Student: The target is protein-glutamate methylesterase from Sphingobacteriaceae.

Target sequence: MKKGNKILLLGGSAGGFGVILNLLKSIPKNFPIPIVVIVHRNPKFESNFEYVLKNTFAIQIKSAEDKETIEGGKVYFAPPGYHLLIEPDFKLALDNSEPVQFSRPSIDVTMESASEVYQENCIAILFSGANQDGAKGLLAIKNNGGISIVQHPDSAEVATMPQAAIDINAQHHIYTTEEIVKYIHQLN

Starting minibinder sequence: SRSRFRFRSGGGSPREVYEELLEALREILPEEKVEKFEKLIDQFGFDFDGDFTEEDFEFVLEILEMQNDDNDEVQDIAEQLLRRFR

Folding the sequences together gives this model.
Amino acid sequence: MKKGNKILLLGGSAGGFGVILNLLKSIPKNFPIPIVVIVHRNPKFESNFEYVLKNTFAIQIKSAEDKETIEGGKVYFAPPGYHLLIEPDFKLALDNSEPVQFSRPSIDVTMESASEVYQENCIAILFSGANQDGAKGLLAIKNNGGISIVQHPDSAEVATMPQAAIDINAQHHIYTTEEIVKYIHQLN
Amino acid sequence: SRSRFRFRSGGGSPREVYEELLEALREILPEEKVEKFEKLIDQFGFDFDGDFTEEDFEFVLEILEMQNDDNDEVQDIAEQLLRRFR
């Protein structure tokens, strides 16, 4: 009765975080697939999402920690100022190579590492956002046999990010927000 | 221990701070975007009349910036308020 070795990745930036948070409110406490959220964050904020949101969701929300084991029933947020990696032993890793004004966390970085470890068991959804981060990572997931989903540009507040993925044919599916919710609930 | 957030000006309630933020946003964003932000924040169930902390406010500012990460004016407002209350 193994749940399989699946992982669900949710990536976005401008206009995407609100959609992701609304989606998470609908997920049951014991959802069997670990969820990793990668959104562009500014390290000037010292927000503790786990603390602030402790009563908002049925499923457990936490900030990803270095060397922690990836488990179902949890949502792991990539912290600001680090790249979040998926390691071959199914643990999370934080990479704080040189501080830059570029995106850390990067959606591409996390998706590419997850794809190498989870391969066909990797499921990723790319939402609204203002640049092309995530497109190459989503393509890597598709090429390794995983499931790649892009928020329909017509349903995205900022279509740049989902459109960038579509332009390189990174997606298996283009879903509206409502279709994404339905898809995720079927994975339960 | 639990502590309630207070403004340095000696009296603004958390609700008044939040309304000040919304007023500032209305000067630089279309009303539709301000309304969407307000509705998003409402979904988290913050208790502006009770235990609303500086950590809660910082989260609100971070959400604002993440939703508008390509907007320098929003970033300036978030920065000003973050500095004002740290």
């Amino acid at each position: 009765m193994k749940k399989g070795n699946k992982i669900l990745l949710l990536g976005g930036s401008a206009g995407g975080f609100g959609v992701i948070l609304n989606l998470l409110k609908s997920i049951p406490k014991n959802f069997p697939i670990p969820i990793v959220v990668i959104v562009h964050r500014n390290p000037k904020f010292e927000s503790n999402f786990e603390y602030v949101l402790k009563n908002t969701f049925a499923i457990q929300i936490k900030s990803a920690e270095d060397k922690e084991t990836i488990e179902g029933g949890k949502v792991y947020f990539a912290p600001p100022g680090y790249h979040l990696l998926i390691e071959p032993d199914f643990k999370l890793a934080l990479d704080n190579s040189e501080p830059v004004q570029f995106s850390r966390p990067s959606i591409d970085v996390t998706m590419e590492s997850a794809s190498e470890v989870y391969q066909e068991n990797c499921i990723a959804i790319l939402f609204s956002g203002a640049n092309q981060d995530g497109a190459k990572g989503l393509l890597a997931i598709k090429n390794n046999g995983g499931i790649s989903i892009v928020q329909h540009p017509d349903s995205a507040e900022v279509a740049t990010m989902p459109q960038a993925a579509i332009d390189i044919n990174a997606q298996h599916h283009i879903y509206t927000t409502e279709e994404i919710v339905k898809y995720i609930h079927q994975l339960n | 221990s639990r502590s309630r957030f207070r403004f340095r000006s000696g009296g603004g309630s958390p609700r008044e701070v939040y309304e000040e933020l919304l007023e500032a946003l209305r000067e630089i964003l279309p009303e539709e975007k301000v309304e969407k932000f307000e509705k998003l924040i409402d979904q988290f169930g913050f208790d502006f009349d009770g235990d609303f902390t500086e950590e809660d406010f910082e989260f609100v500012l971070e959400i604002l910036e993440m939703q508008n990460d390509d907007n320098d004016e929003v970033q300036d407002i978030a920065e000003q308020l973050l500095r004002r209350f740290r």

Tutor: Every structure here is a computed model of target and binder, and every binding outcome is a prediction rather than a measurement.

Student: What does the binder swap E58L do?

Tutor: It gives a predicted gain and becomes the working design. In helix 3, Glu58 lies against target Phe45 and hydrogen-bonds to the Glu46 backbone, while leucine only grazes target Phe45 and Ser47. Removing a negative charge beside Glu46 may help, as may a new bond from binder Glu62 to the Ser47 backbone.

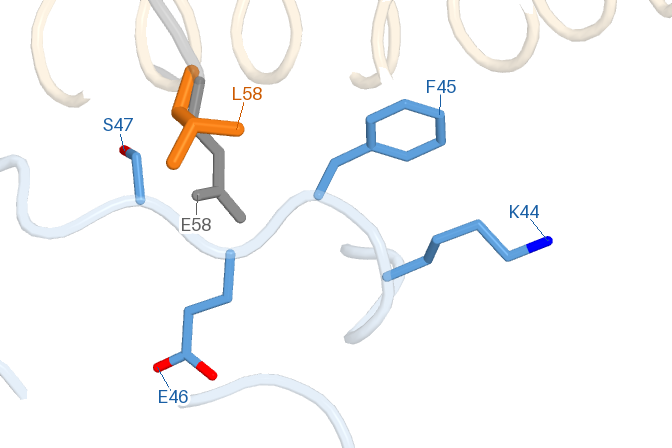
E58L, with the old side chain gray, the new one orange, and target Phe45, Glu46 and Ser47 blue. These views use one predicted model apiece and draw its polar contacts as dashes; the discussion ignores those that don't recur across predictions.

Student: And F44I with Q67L?

Tutor: That mutant comes out far behind in the prediction. In helix 2, Phe44 touches target Leu21, Leu53 and Thr56; isoleucine keeps only Leu53. Binder Leu67 loses glutamine's hydrogen bonds to the target backbone at Gly15, Phe17 and Gly18. Either swap could be responsible.

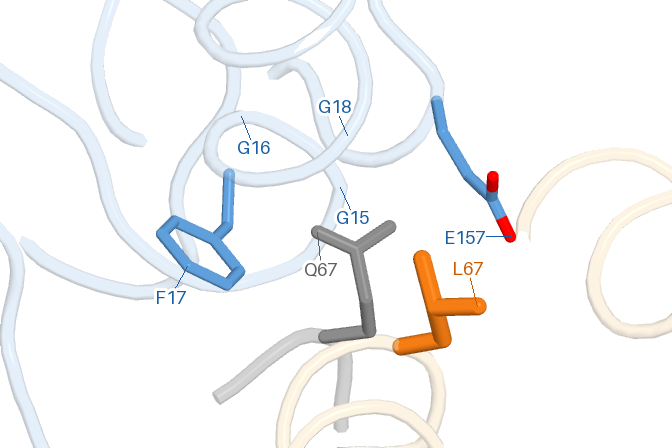
Q67L beside target Gly15, Phe17, Gly18 and Glu157.

Student: What about E65R?

Tutor: A large predicted loss. Binder Glu65 rests against target Asn42 and Phe45, but the mutant cannot be placed reliably, so its contacts are unknown. Arginine may be repelled by the target's nearby Arg41 and Lys44.

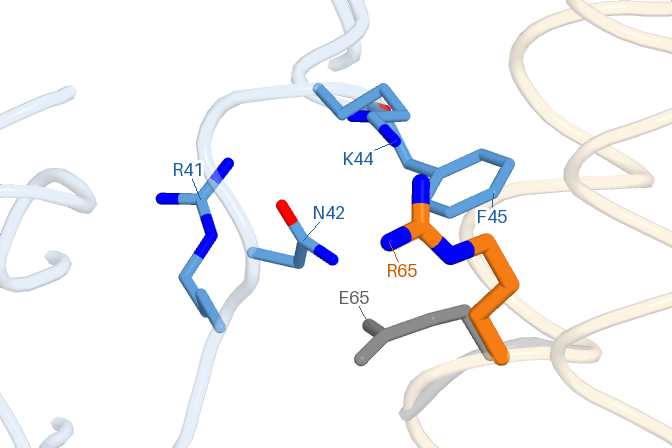
E65R overlaid on the earlier pose, near target Arg41, Asn42, Lys44 and Phe45.

Student: How do E62I and E65M fare together?

Tutor: They are computed to be strongly unfavorable, again without a trustworthy pose. Binder Glu62 forms a salt bridge with target Arg41 and hydrogen-bonds to Ser47. An isoleucine side chain can do neither, though the methionine may also contribute.

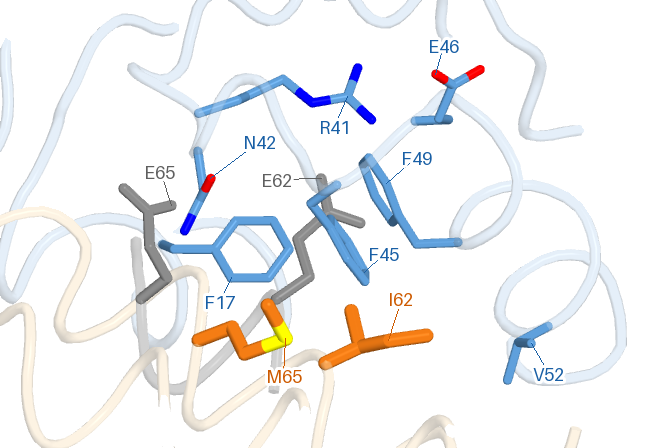
E62I and E65M with target Arg41, Asn42, Phe45 and Phe49.

Student: L40R with E65F?

Tutor: The predicted loss is large. In helix 2, Arg40 keeps leucine's contact with target Gly18 and adds hydrogen bonds to it and Asn22, while binder Phe65 adds contact with target Arg41. However, binder Gln67 loses its bond to target Phe17. That, or the lost negative charge, may outweigh the additions.

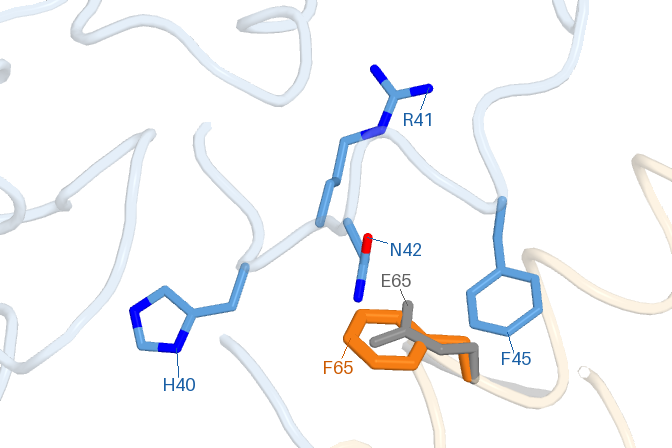
E65F beside target Arg41, Asn42 and Phe45.

Student: And L40Y with E65V?

Tutor: This pair comes out behind in the prediction. Binder Tyr40 touches target Gly18 as leucine does, and Val65 keeps target Phe45 but loses Asn42. Every mutant replacing Glu65 falls behind, suggesting an acid suits this spot, though only E65R isolates the position.

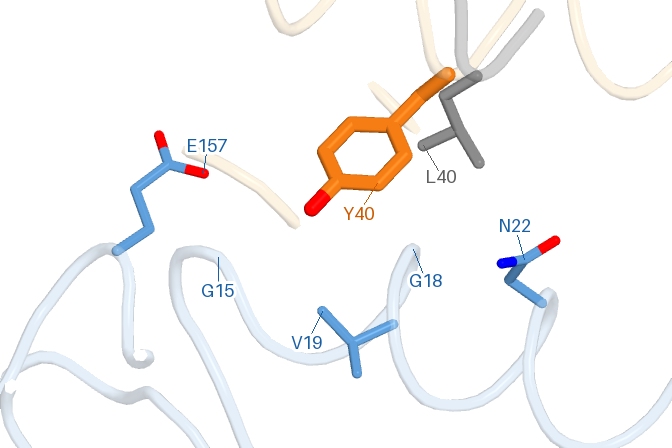
L40Y near target Gly18, Val19 and Asn22.

Student: What happens with F46G and E79D?

Tutor: They are computed to be unfavorable. Glycine removes the binder loop's contact with target Val52. In helix 4, the shorter Asp79 retains the salt bridge to target Lys44 but no longer reaches Phe45. Lost packing at either site could explain it.

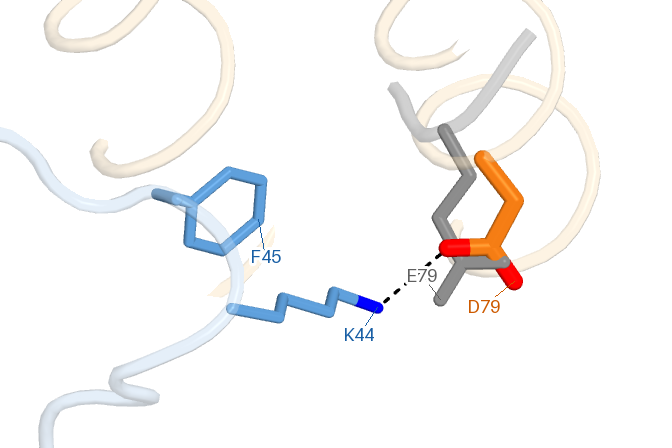
E79D with target Lys44 and Phe45.

Student: How about L61W?

Tutor: It falls far behind in the prediction. Tryptophan lies against target Phe45, which leucine only brushes, but binder Asp69, Asp70 and Leu82 lose interactions with target Ala14, Ala130 and Lys44, respectively. The bulky ring may shift how the binder sits.

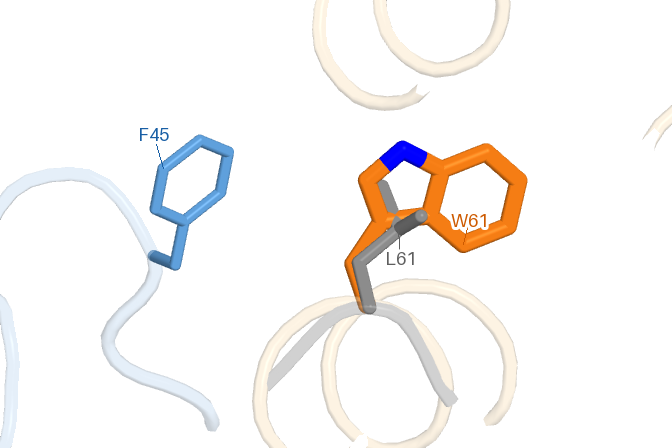
L61W beside target Phe45.

Student: L40H with F59Q?

Tutor: A large predicted loss. Binder His40 still touches target Gly18. Binder Phe59 sits against target Phe49, Val52 and Leu53, whereas glutamine trades Leu53 for Ser47. A polar amide probably suits this oily patch poorly, though the swaps are not separated.

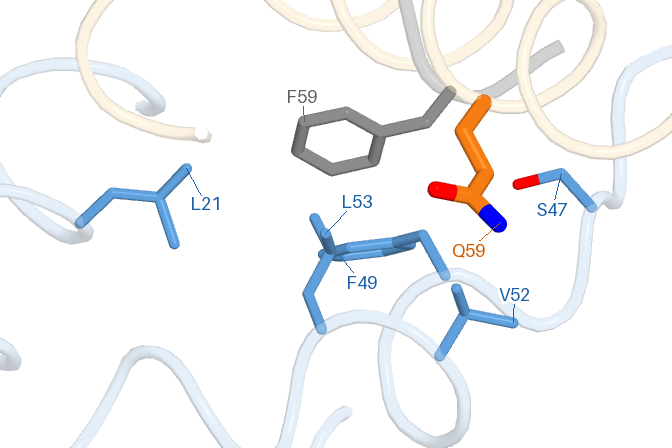
F59Q among target Ser47, Phe49, Val52 and Leu53.

Student: What does D69L do?

Tutor: It is computed to be strongly unfavorable. Asp69, in the binder loop after helix 3, touches target Ala14 and hydrogen-bonds to its backbone. Leucine finds no lasting contact, so the loop apparently gives up an anchor without replacing it.

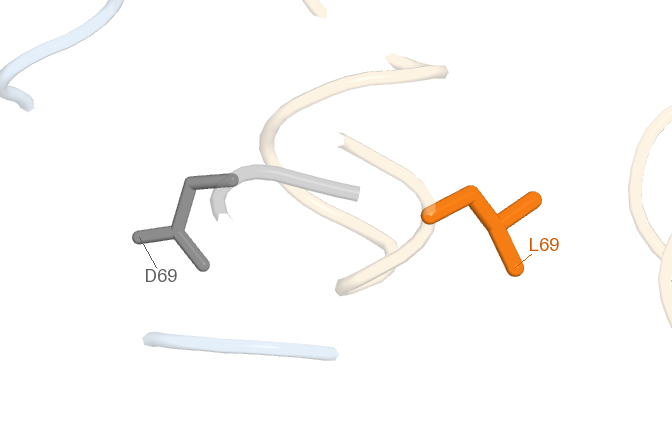
D69L, with the old binder overlaid on the new pose.

Student: And E79Y?

Tutor: The prediction is essentially unchanged, so Glu79 stays. Tyrosine keeps the packing against target Lys44 and Phe45, and its hydrogen bond to Asn42 may offset the lost salt bridge with Lys44.

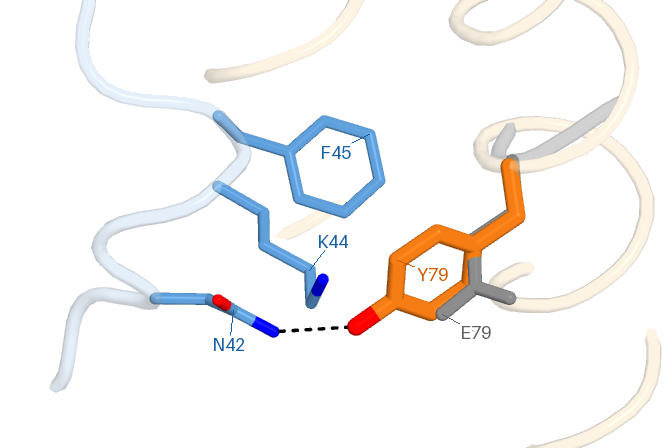
E79Y with target Asn42, Lys44 and Phe45.

Student: What about D69Y?

Tutor: It comes out about level in the prediction and is not kept. Tyrosine loses the bond to target Ala14 but lies against Ala14, His40 and Arg41. That packing, which leucine lacks, plausibly compensates.

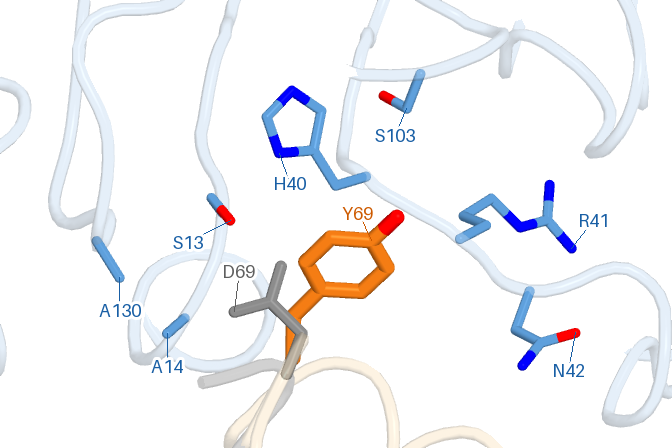
D69Y near target Ala14, His40 and Arg41.

Student: How do M66I and D69E fare?

Tutor: They come out ahead in the prediction and join E58L in the working design. Binder Ile66 keeps methionine's contacts with target Phe17 and Val39 but drops Arg41. The longer Glu69 leaves target Ala14 to hydrogen-bond with Ser13 and His40. Those bonds may help, but neither swap can take sole credit.

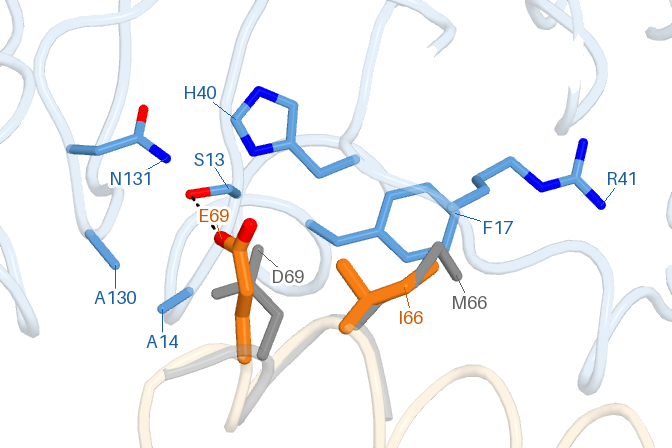
M66I and D69E with target Ser13, Ala14, Phe17 and His40.

Student: L40S with D70N?

Tutor: That brings a predicted loss. Binder Leu40 touches target Gly18, and the loop's Asp70 touches target Ala130; neither replacement holds a stable contact. Binder Leu58 also loses its packing, so the cause may be spread out.

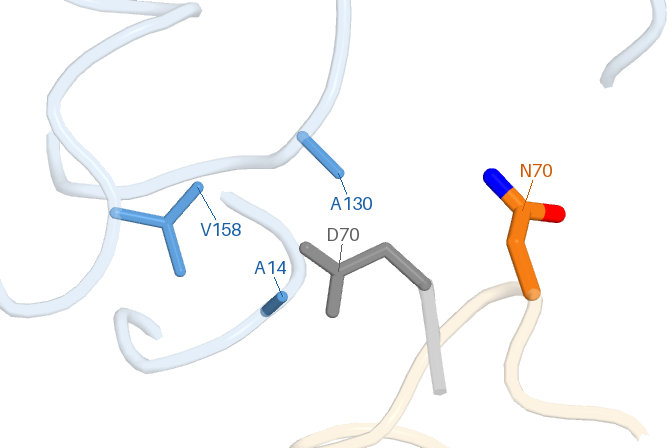
D70N near target Ala14, Ala130 and Val158.

Student: And E62Q with D70P?

Tutor: The pair is computed to be strongly unfavorable. Binder Gln62 turns the salt bridge with target Arg41 into a hydrogen bond and loses the Ser47 bonds, reaching the Asn42 and Phe45 backbone instead. Binder Pro70 scarcely meets target Ala130. The missing charge or a stiffened loop could be responsible.

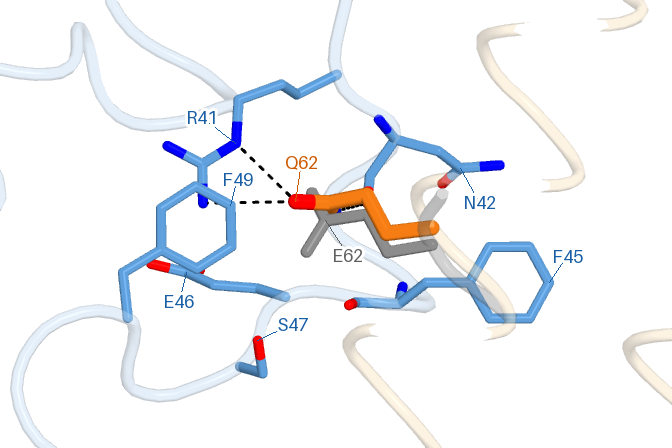
E62Q among target Arg41, Asn42, Phe45 and Ser47.

Student: What about I66G with Q67E?

Tutor: The mutant comes out behind in the prediction. Glycine gives up the packing against target Phe17 and Val39. Binder Glu67 still bonds to the target backbone at Gly15, Phe17 and Gly18, but brings a like charge near target Glu157. Both changes may carry a cost.

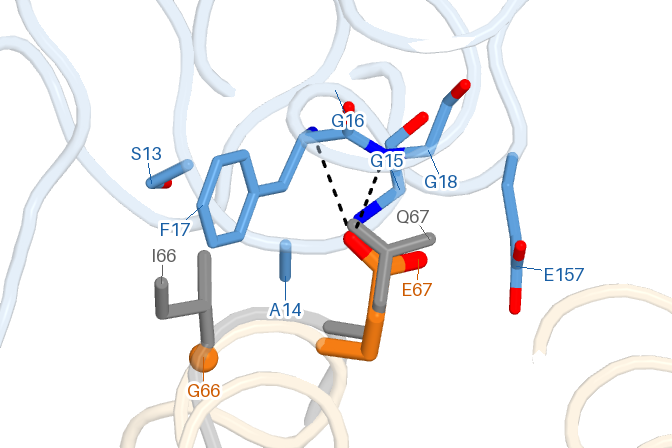
I66G and Q67E beside target Gly15, Phe17, Gly18 and Glu157.

Student: What does E69Y do?

Tutor: It gives a predicted loss, so Glu69 stays. Tyrosine touches target Ala14 and His40 but lacks glutamate's hydrogen bonds to Ser13 and His40, suggesting those bonds are worth more than the ring's packing.

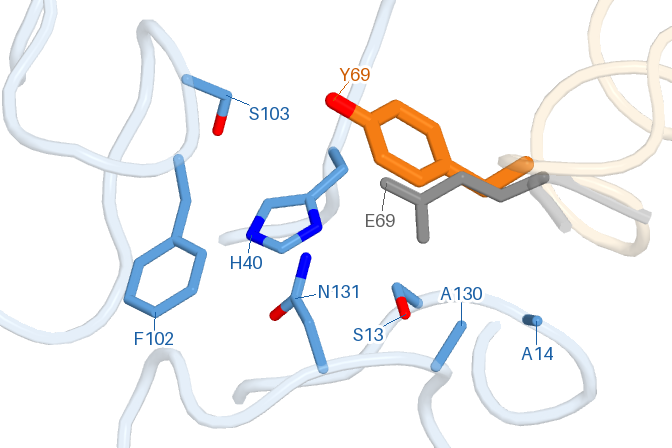
E69Y near target Ser13, Ala14 and His40.

Student: Which design is best overall?

Tutor: The one carrying E58L, M66I and D69E. It comes out far ahead of the start in the prediction, with a confidently modeled interface.

Its sequence: SRSRFRFRSGGGSPREVYEELLEALREILPEEKVEKFEKLIDQFGFDFDGDFTEEDFLFVLEILEIQNEDNDEVQDIAEQLLRRFR

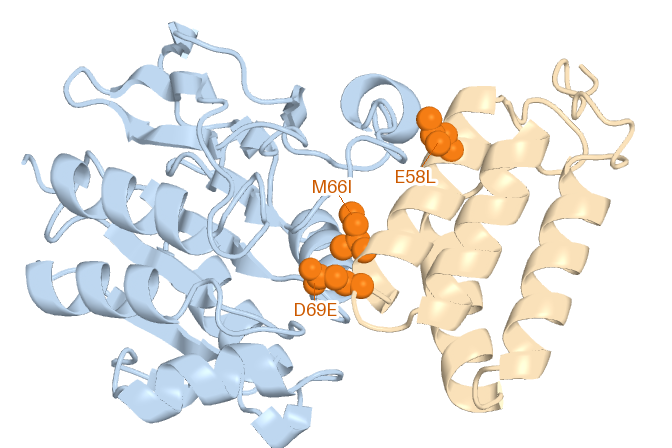
The final complex, with the target pale blue, the binder pale orange, and E58L, M66I and D69E as orange spheres.

Student: So what does this target want from a binder?

Tutor: The predictions favor an interface centered on helix 3, though much of the evidence comes from paired swaps. Hydrophobic side chains supply the packing: binder Phe44, Phe46 and Phe59 cover the target patch around Val52 and Leu53, Ile66 meets target Phe17 and Val39, and Leu40 meets target Gly18. At binder position 58, leucine is preferred to glutamate.

The favored polar groups are binder Glu62 facing target Arg41 and Ser47, Glu65 near the same basic loop, Gln67 against the target backbone around Gly15, and Glu69 reaching target Ser13 and His40. Binder position 79 accepts glutamate or tyrosine.

On the binder, the predictions argue against tryptophan at 61, arginine at 65 and leucine at 69 and, less directly, against removing the charge at 62 or shrinking the hydrophobic side chains that meet the target.